The target is a PAS domain-containing protein from Polyangiaceae.

Target sequence: MSAAEFDGLHFGAIRLDRHGTVKAYNDWEAALARRDKGTVLGKNFFTDVAPCTDVAAFRGRLDRLALSGDKSYVFDFDFEFPWGKRKVRIRFLVESDDERWVFVTDVT

Starting minibinder: GKKKSSEEKRKAVDDLIDVLLIMLIRALDDPIDASEKGKERLERLLEMIQVGFEEIAEDFDDEDFREELEIALESLKRIIKRRSQ

The two are predicted to dock like this:
């Protein structure tokens, strides 16, 4: 994967495996979350990186999407950070069970 | 001609965003064939998506979907342009 092109996207992009392990995490998302990408890769997105997403309305929705065979789903969500909440638009896109994408655009 | 409802237009834009993101993911993960045919095919697909959106854009009422589509479209165009240099 082209790291420069991935990091140059004007929106957040995160790739997860079936267990929620972060396989890719771009610079836009890292800037939004004020995270170092090196500390995020290989960690579980829901339990380690973004605990606010370990809920039915986010993690549960992605799991159900992957099981259903539907390819995508879009919804708004409030990310919770130590410095405040950020309303974002989330688009899930499931290419395969082990290739799950979370796209993030800012709605505020 | 037929007019699409606001709900039908939102569905159409939602579908276009999905297609753009699938094309983007594949471009990022697979080396795009550097041949002129591969690049021309991608450019033609992007043009078709642009035209499809323009046909409904005049009175499209969901600005967040519009922005999402425009950002995805611009991102893919930038990738193709860089690979053409």
């Amino acid at each position: 994967m082209s790291a420069a092109e991935f990091d140059g996207l004007h929106f957040g992009a995160i790739r997860l495996d079936r267990h929620g392990t972060v396989k890719a995490y771009n610079d836009w998302e890292a800037a939004l979350a004020r995270r170092d990408k090196g500390t995020v890769l290989g960690k579980n997105f829901f339990t380690d990186v973004a605990p606010c997403t370990d809920v039915a309305a986010f993690r549960g929705r992605l799991d159900r999407l992957a099981l259903s065979g539907d390819k995508s789903y879009v919804f708004d969500f409030d990310f919770e950070f130590p410095w405040g909440k950020r309303k974002v638009r989330i688009r899930f896109l499931v290419e395969s069970d082990d290739e799950r994408w979370v796209f993030v655009t800012d709605v505020t | 001609g037929k007019k699409k409802s606001s709900e039908e237009k939102r569905k159409a834009v939602d579908d276009l965003i999905d297609v753009l993101l699938i094309m983007l993911i594949r471009a990022l993960d697979d080396p795009i064939d550097a041949s002129e045919k591969g690049k021309e095919r991608l450019e033609r697909l992007l043009e078709m998506i642009q035209v499809g959106f323009e046909e409904i854009a005049e009175d499209f009422d969901d600005e967040d979907f519009r922005e999402e589509l425009e950002i995805a479209l611009e991102s893919l165009k930038r990738i193709i342009k860089r690979r053409s240099q």

Every structure and effect described here is computed by modelling the interface, and none is measured.

Problem: Binder Arg83, in helix 3, forms a salt bridge with target Glu5. What does R83A do?

Solution: Computed binding falls sharply relative to the parent, the best design so far. The mutant cannot be placed reliably on the target, suggesting that arginine anchors this end of the helix.

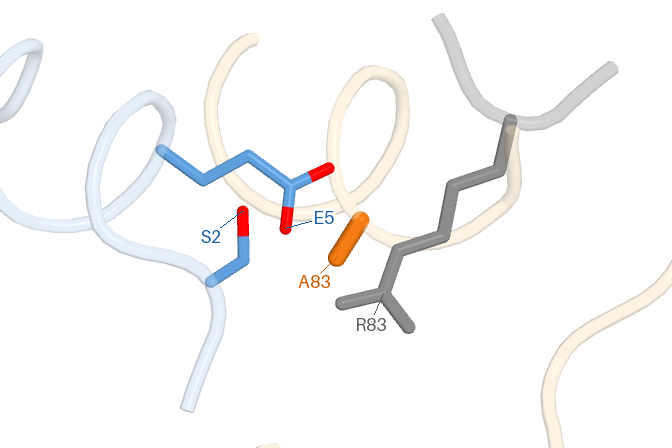
R83A overlaid on the parent's pose near target Ser2 and Glu5, with the old side chain gray, the new one orange and target residues blue. These views use one predicted model apiece and draw its polar contacts as dashes; the text counts only contacts that most of the models share.

Problem: In helix 1, binder Asp18 hydrogen-bonds to target Ser72 and pairs with target Arg91. How does D18T fare?

Solution: Predicted binding is essentially unchanged, and the parent stays. Threonine keeps the hydrogen bond, so the lost salt bridge seems dispensable.

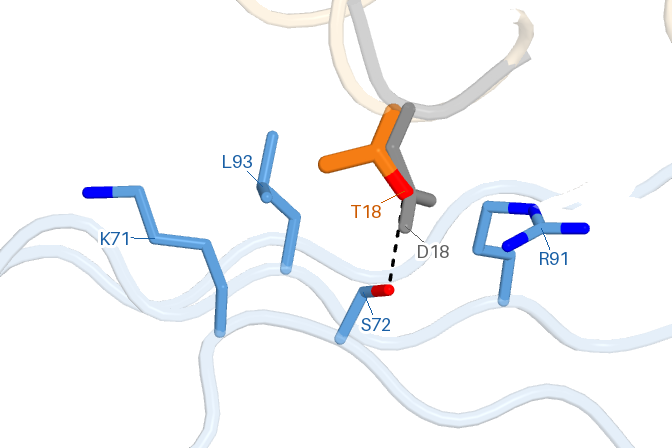
D18T with target Ser72 and Arg91.

Problem: Binder Asp29, in helix 1, lies near the like charge of target Glu99. What follows from D29I?

Solution: It is predicted to impair binding severely, leaving no dependable binding mode. The contacts do not explain why removing an apparent repulsion costs so much.

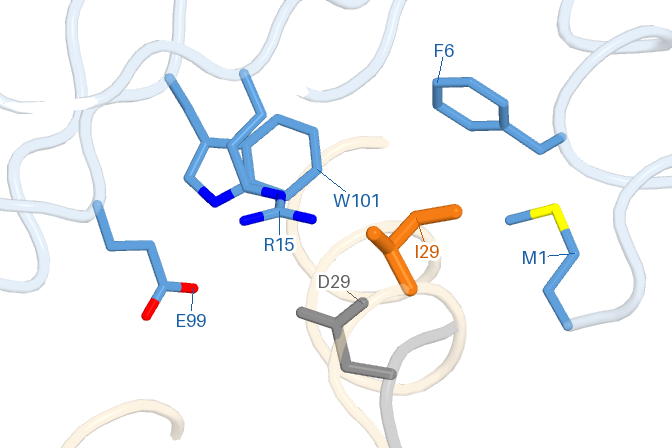
D29I with target Met1, Glu99 and Trp101.

Problem: Binder Leu28, in helix 1, rests against target Met1, Glu5 and Phe6, and its backbone hydrogen-bonds to that of target Ser2. What about L28I?

Solution: Computed binding goes up, and this mutant becomes the parent. Isoleucine keeps the backbone bond and trades Met1 for packing against Ser2 and Leu9. Its branched shape probably fits this patch better, though contacts also shift elsewhere, including a new salt bridge from binder Glu68 to target Arg89.

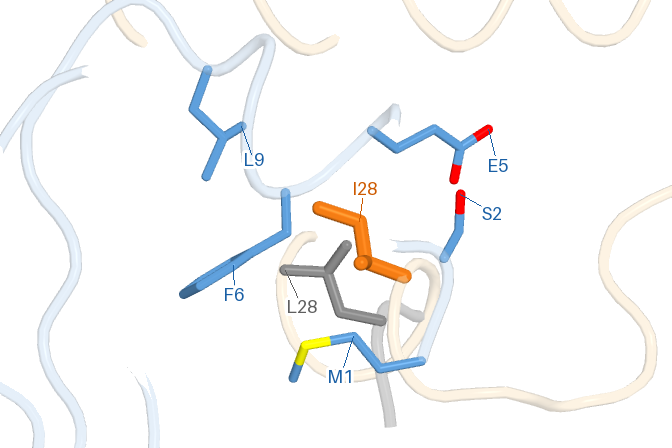
L28I with target Met1, Ser2, Glu5, Phe6 and Leu9.

Problem: Binder Ile22, in helix 1, lies against target Glu95. What happens with I22F?

Solution: Computed binding drops steeply, and no reliable complex emerges. The rigid ring may be too bulky to sit against the target's strand.

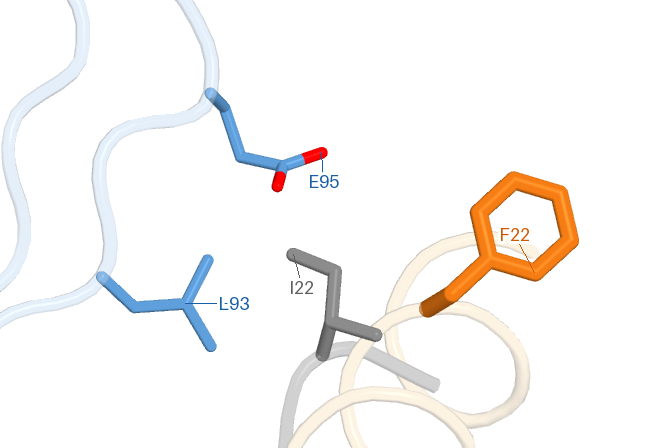
I22F overlaid on the parent's pose, with target Leu93 and Glu95.

Problem: Binder Gly52, in helix 2, has no consistent contact with the target. What does G52T do?

Solution: The substitution is predicted to impair binding greatly, and the binder's placement becomes uncertain. Interface contacts offer no explanation, but threonine might crowd the binder's own helices.

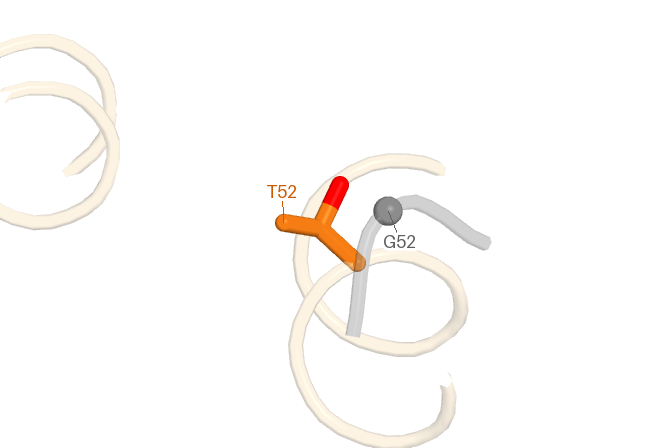
G52T overlaid on the parent's pose, with no target residue close enough to draw.

Problem: Binder Arg78, in helix 3, leans on target His10 and hydrogen-bonds to it. What comes of reversing the charge with R78E?

Solution: It is predicted to improve binding, so the parent now carries L28I+R78E. Glutamate makes the same kinds of contact, leaving the gain unexplained. An acid may simply be a better partner for histidine, which can donate a hydrogen bond or carry positive charge.

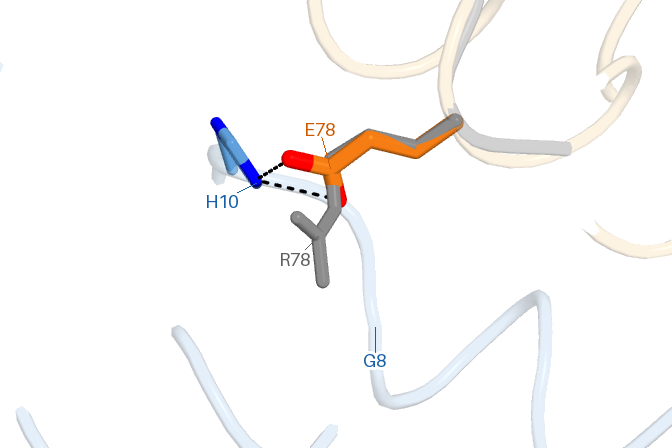
R78E with target Gly8 and His10.

Problem: Binder Glu68, in helix 3, forms salt bridges with target Arg89 and Arg91 and packs against Arg89 and Thr105. How does E68W compare?

Solution: Computed binding goes far down. Tryptophan touches target Phe11 and Thr105 but loses both salt bridges, and binder Ile28 loses its backbone bond. Aromatic packing apparently cannot replace an acid beside these arginines.

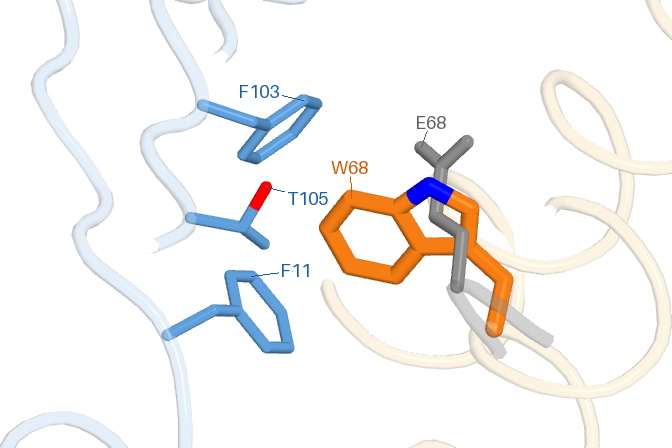
E68W with target Phe11, Phe103 and Thr105, the parent overlaid on the new pose.

Problem: Binder Asp64, in helix 3, pairs with target Arg89, packs against it and Val107, and sits near the like-charged Asp76. What is the effect of D64N?

Solution: Computed binding holds about level, and the parent is retained. Asparagine preserves the packing while losing both the attraction and the repulsion, which may cancel.

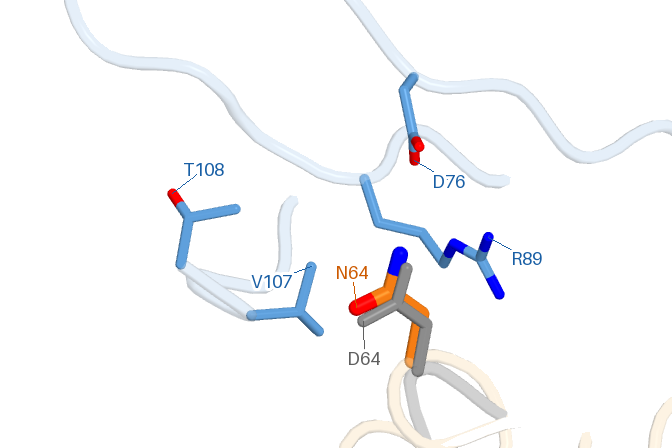
D64N with target Asp76, Arg89 and Val107.

Problem: Binder Ile28 contacts target Ser2, Glu5, Phe6 and Leu9. What does I28H bring?

Solution: It is predicted to impair binding heavily. Histidine only grazes target Met1, the backbone bond disappears, and binder Glu68 lets go of target Arg89. A flat, polar ring seems ill suited to a patch that accommodates leucine and isoleucine.

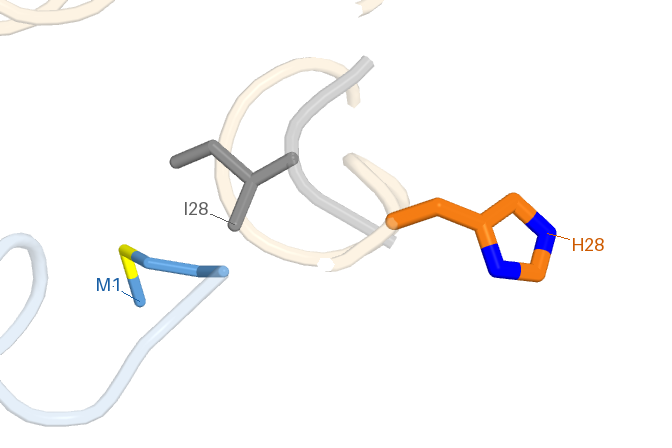
I28H with target Met1, the parent overlaid on the new pose.

Problem: Binder Glu68 still pairs with target Arg89 and Arg91. How does E68F perform?

Solution: Again computed binding plunges. Like tryptophan, phenylalanine reaches target Phe11 and Thr105 and forfeits both salt bridges. Lost charge is the likely shared cause, although both substitutions also add bulk.

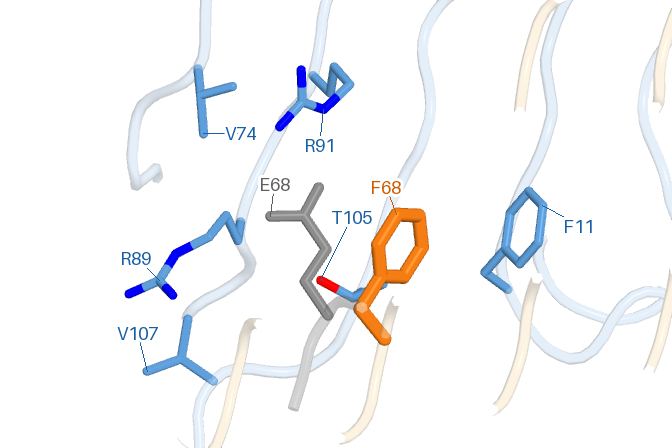
E68F with target Phe11, Arg89, Arg91 and Thr105.

Problem: Binder Ile71, in helix 3, nestles against target His10, Phe11 and Thr105. What happens with I71Q?

Solution: Computed binding goes down by a wide margin. Of those partners glutamine keeps only His10, and binder Glu68 loses its bridge to target Arg89. The surface around Phe11 probably needs a hydrophobic side chain.

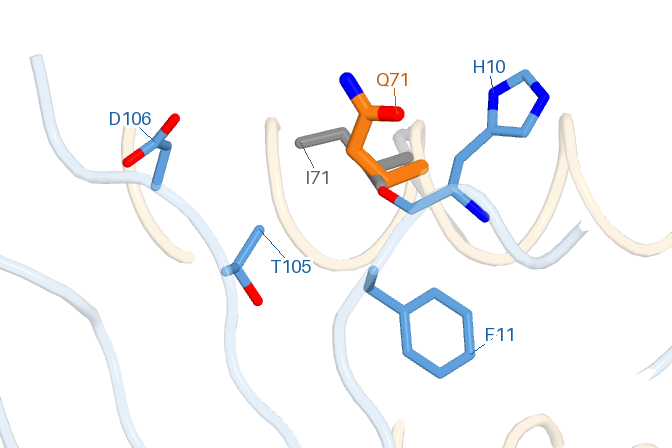
I71Q with target His10, Phe11 and Thr105.

Problem: In the current parent, binder Ile22 only brushes target Leu93 and Glu95. What does I22M change?

Solution: Predicted binding scarcely moves, so isoleucine stays. Methionine packs against both residues, to no evident advantage. Its flexibility may let it fit where phenylalanine does not.

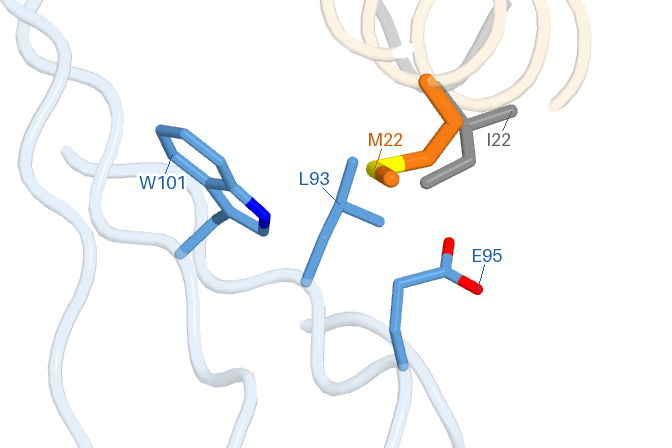
I22M with target Leu93, Glu95 and Trp101.

Problem: Binder Glu74, in helix 3, rests on target His10. What results from E74R?

Solution: Computed binding stays much the same, and the substitution is not kept. Arginine also rests on His10, suggesting that a long side chain of either charge serves here.

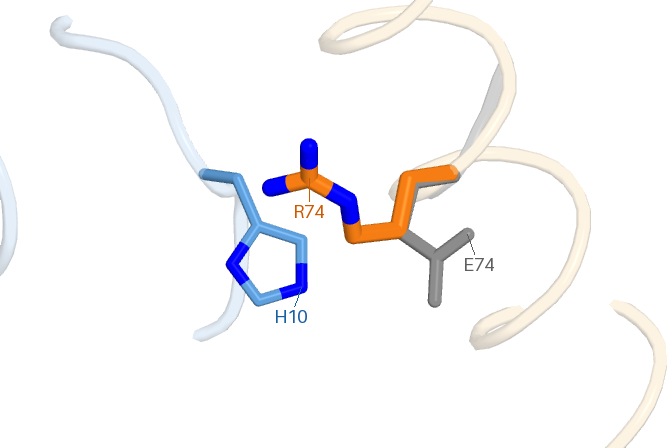
E74R with target His10.

Problem: Binder Ile79, in helix 3, sits against target Glu5. What about I79F?

Solution: A large loss of binding is predicted, with no trustworthy arrangement of the two chains. The ring may be too big for the space beside the target's N-terminal helix.

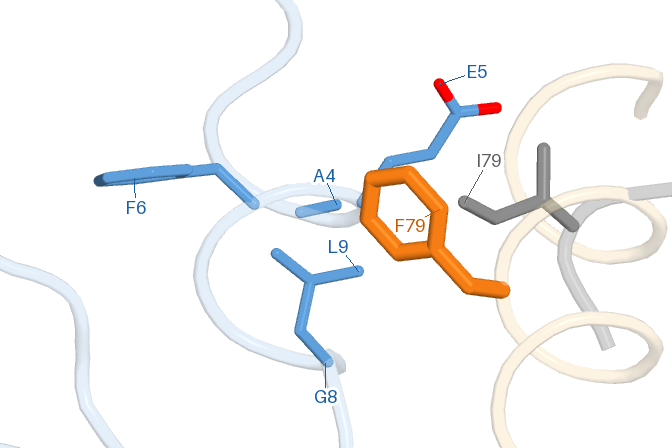
I79F overlaid on the parent's pose, with target Ala4, Glu5, Phe6, Gly8 and Leu9.

Problem: Binder Arg83 retains its salt bridge to target Glu5. How does R83K fare?

Solution: It is predicted to impair binding strongly. Lysine keeps the bridge, but binder Ile28 loses its backbone bond and its packing on Glu5, while binder Leu24 leaves target Leu9. Charge alone seems insufficient, and arginine's reach and geometry may hold the target's N-terminus in place.

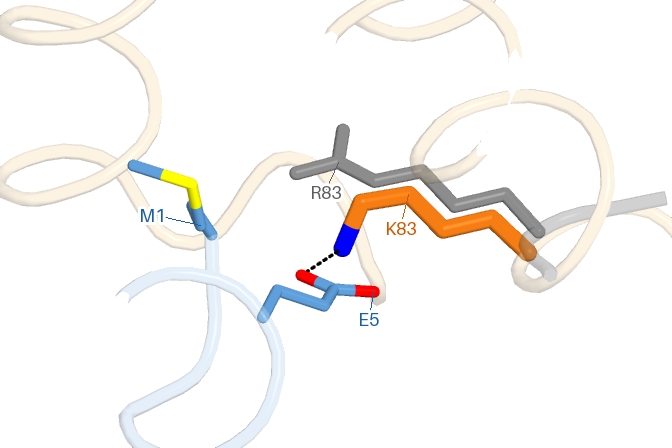
R83K with target Met1 and Glu5.

Problem: Binder Asp64 lies among target Asp76, Arg89 and Val107. What does D64I do?

Solution: Computed binding is about unchanged, and the parent stands. Isoleucine, like asparagine, keeps the packing on Arg89 and Val107, so charge appears optional here.

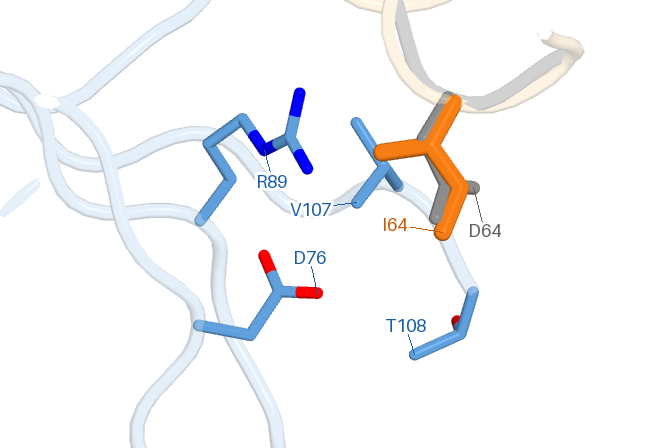
D64I with target Asp76, Arg89 and Val107.

The best design overall is L28I+R78E, which has a confidently modelled interface and is predicted to bind far better than the start.

Final sequence: GKKKSSEEKRKAVDDLIDVLLIMLIRAIDDPIDASEKGKERLERLLEMIQVGFEEIAEDFDDEDFREELEIALESLKEIIKRRSQ

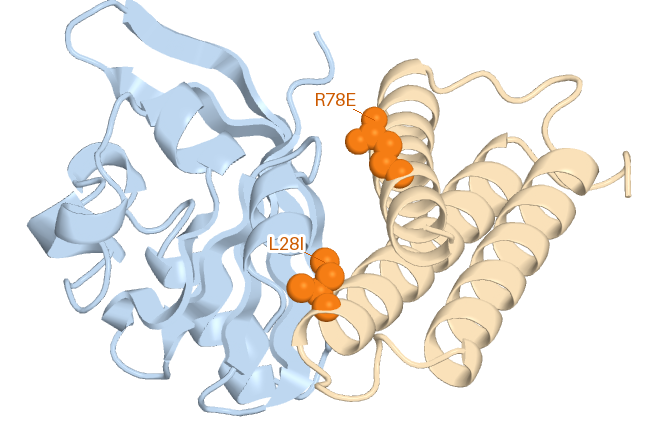
The final complex, with the target pale blue, the binder pale orange and the substituted side chains as orange spheres.

The predictions favor a binder that grips this target with helices 1 and 3. At the target's N-terminus, they favor isoleucine at binder position 28, against Phe6 and Leu9, with isoleucine at 79 and arginine at 83 meeting Glu5. Binder position 71 suits a hydrophobic side chain against target Phe11, position 78 prefers glutamate to arginine beside His10, and position 68 suits an acid facing Arg89 and Arg91. Binder Leu21, Leu24 and Ile25 add hydrophobic contacts, though they are untested.

Binder positions 18, 64 and 74 tolerate changes in charge, and 22 accepts methionine. The models argue against aromatic rings at 22, 68 and 79, polar replacements at 28 and 71, and even lysine at 83. They also favor leaving binder Asp29 and Gly52 alone, although neither makes an evidently useful contact with the target.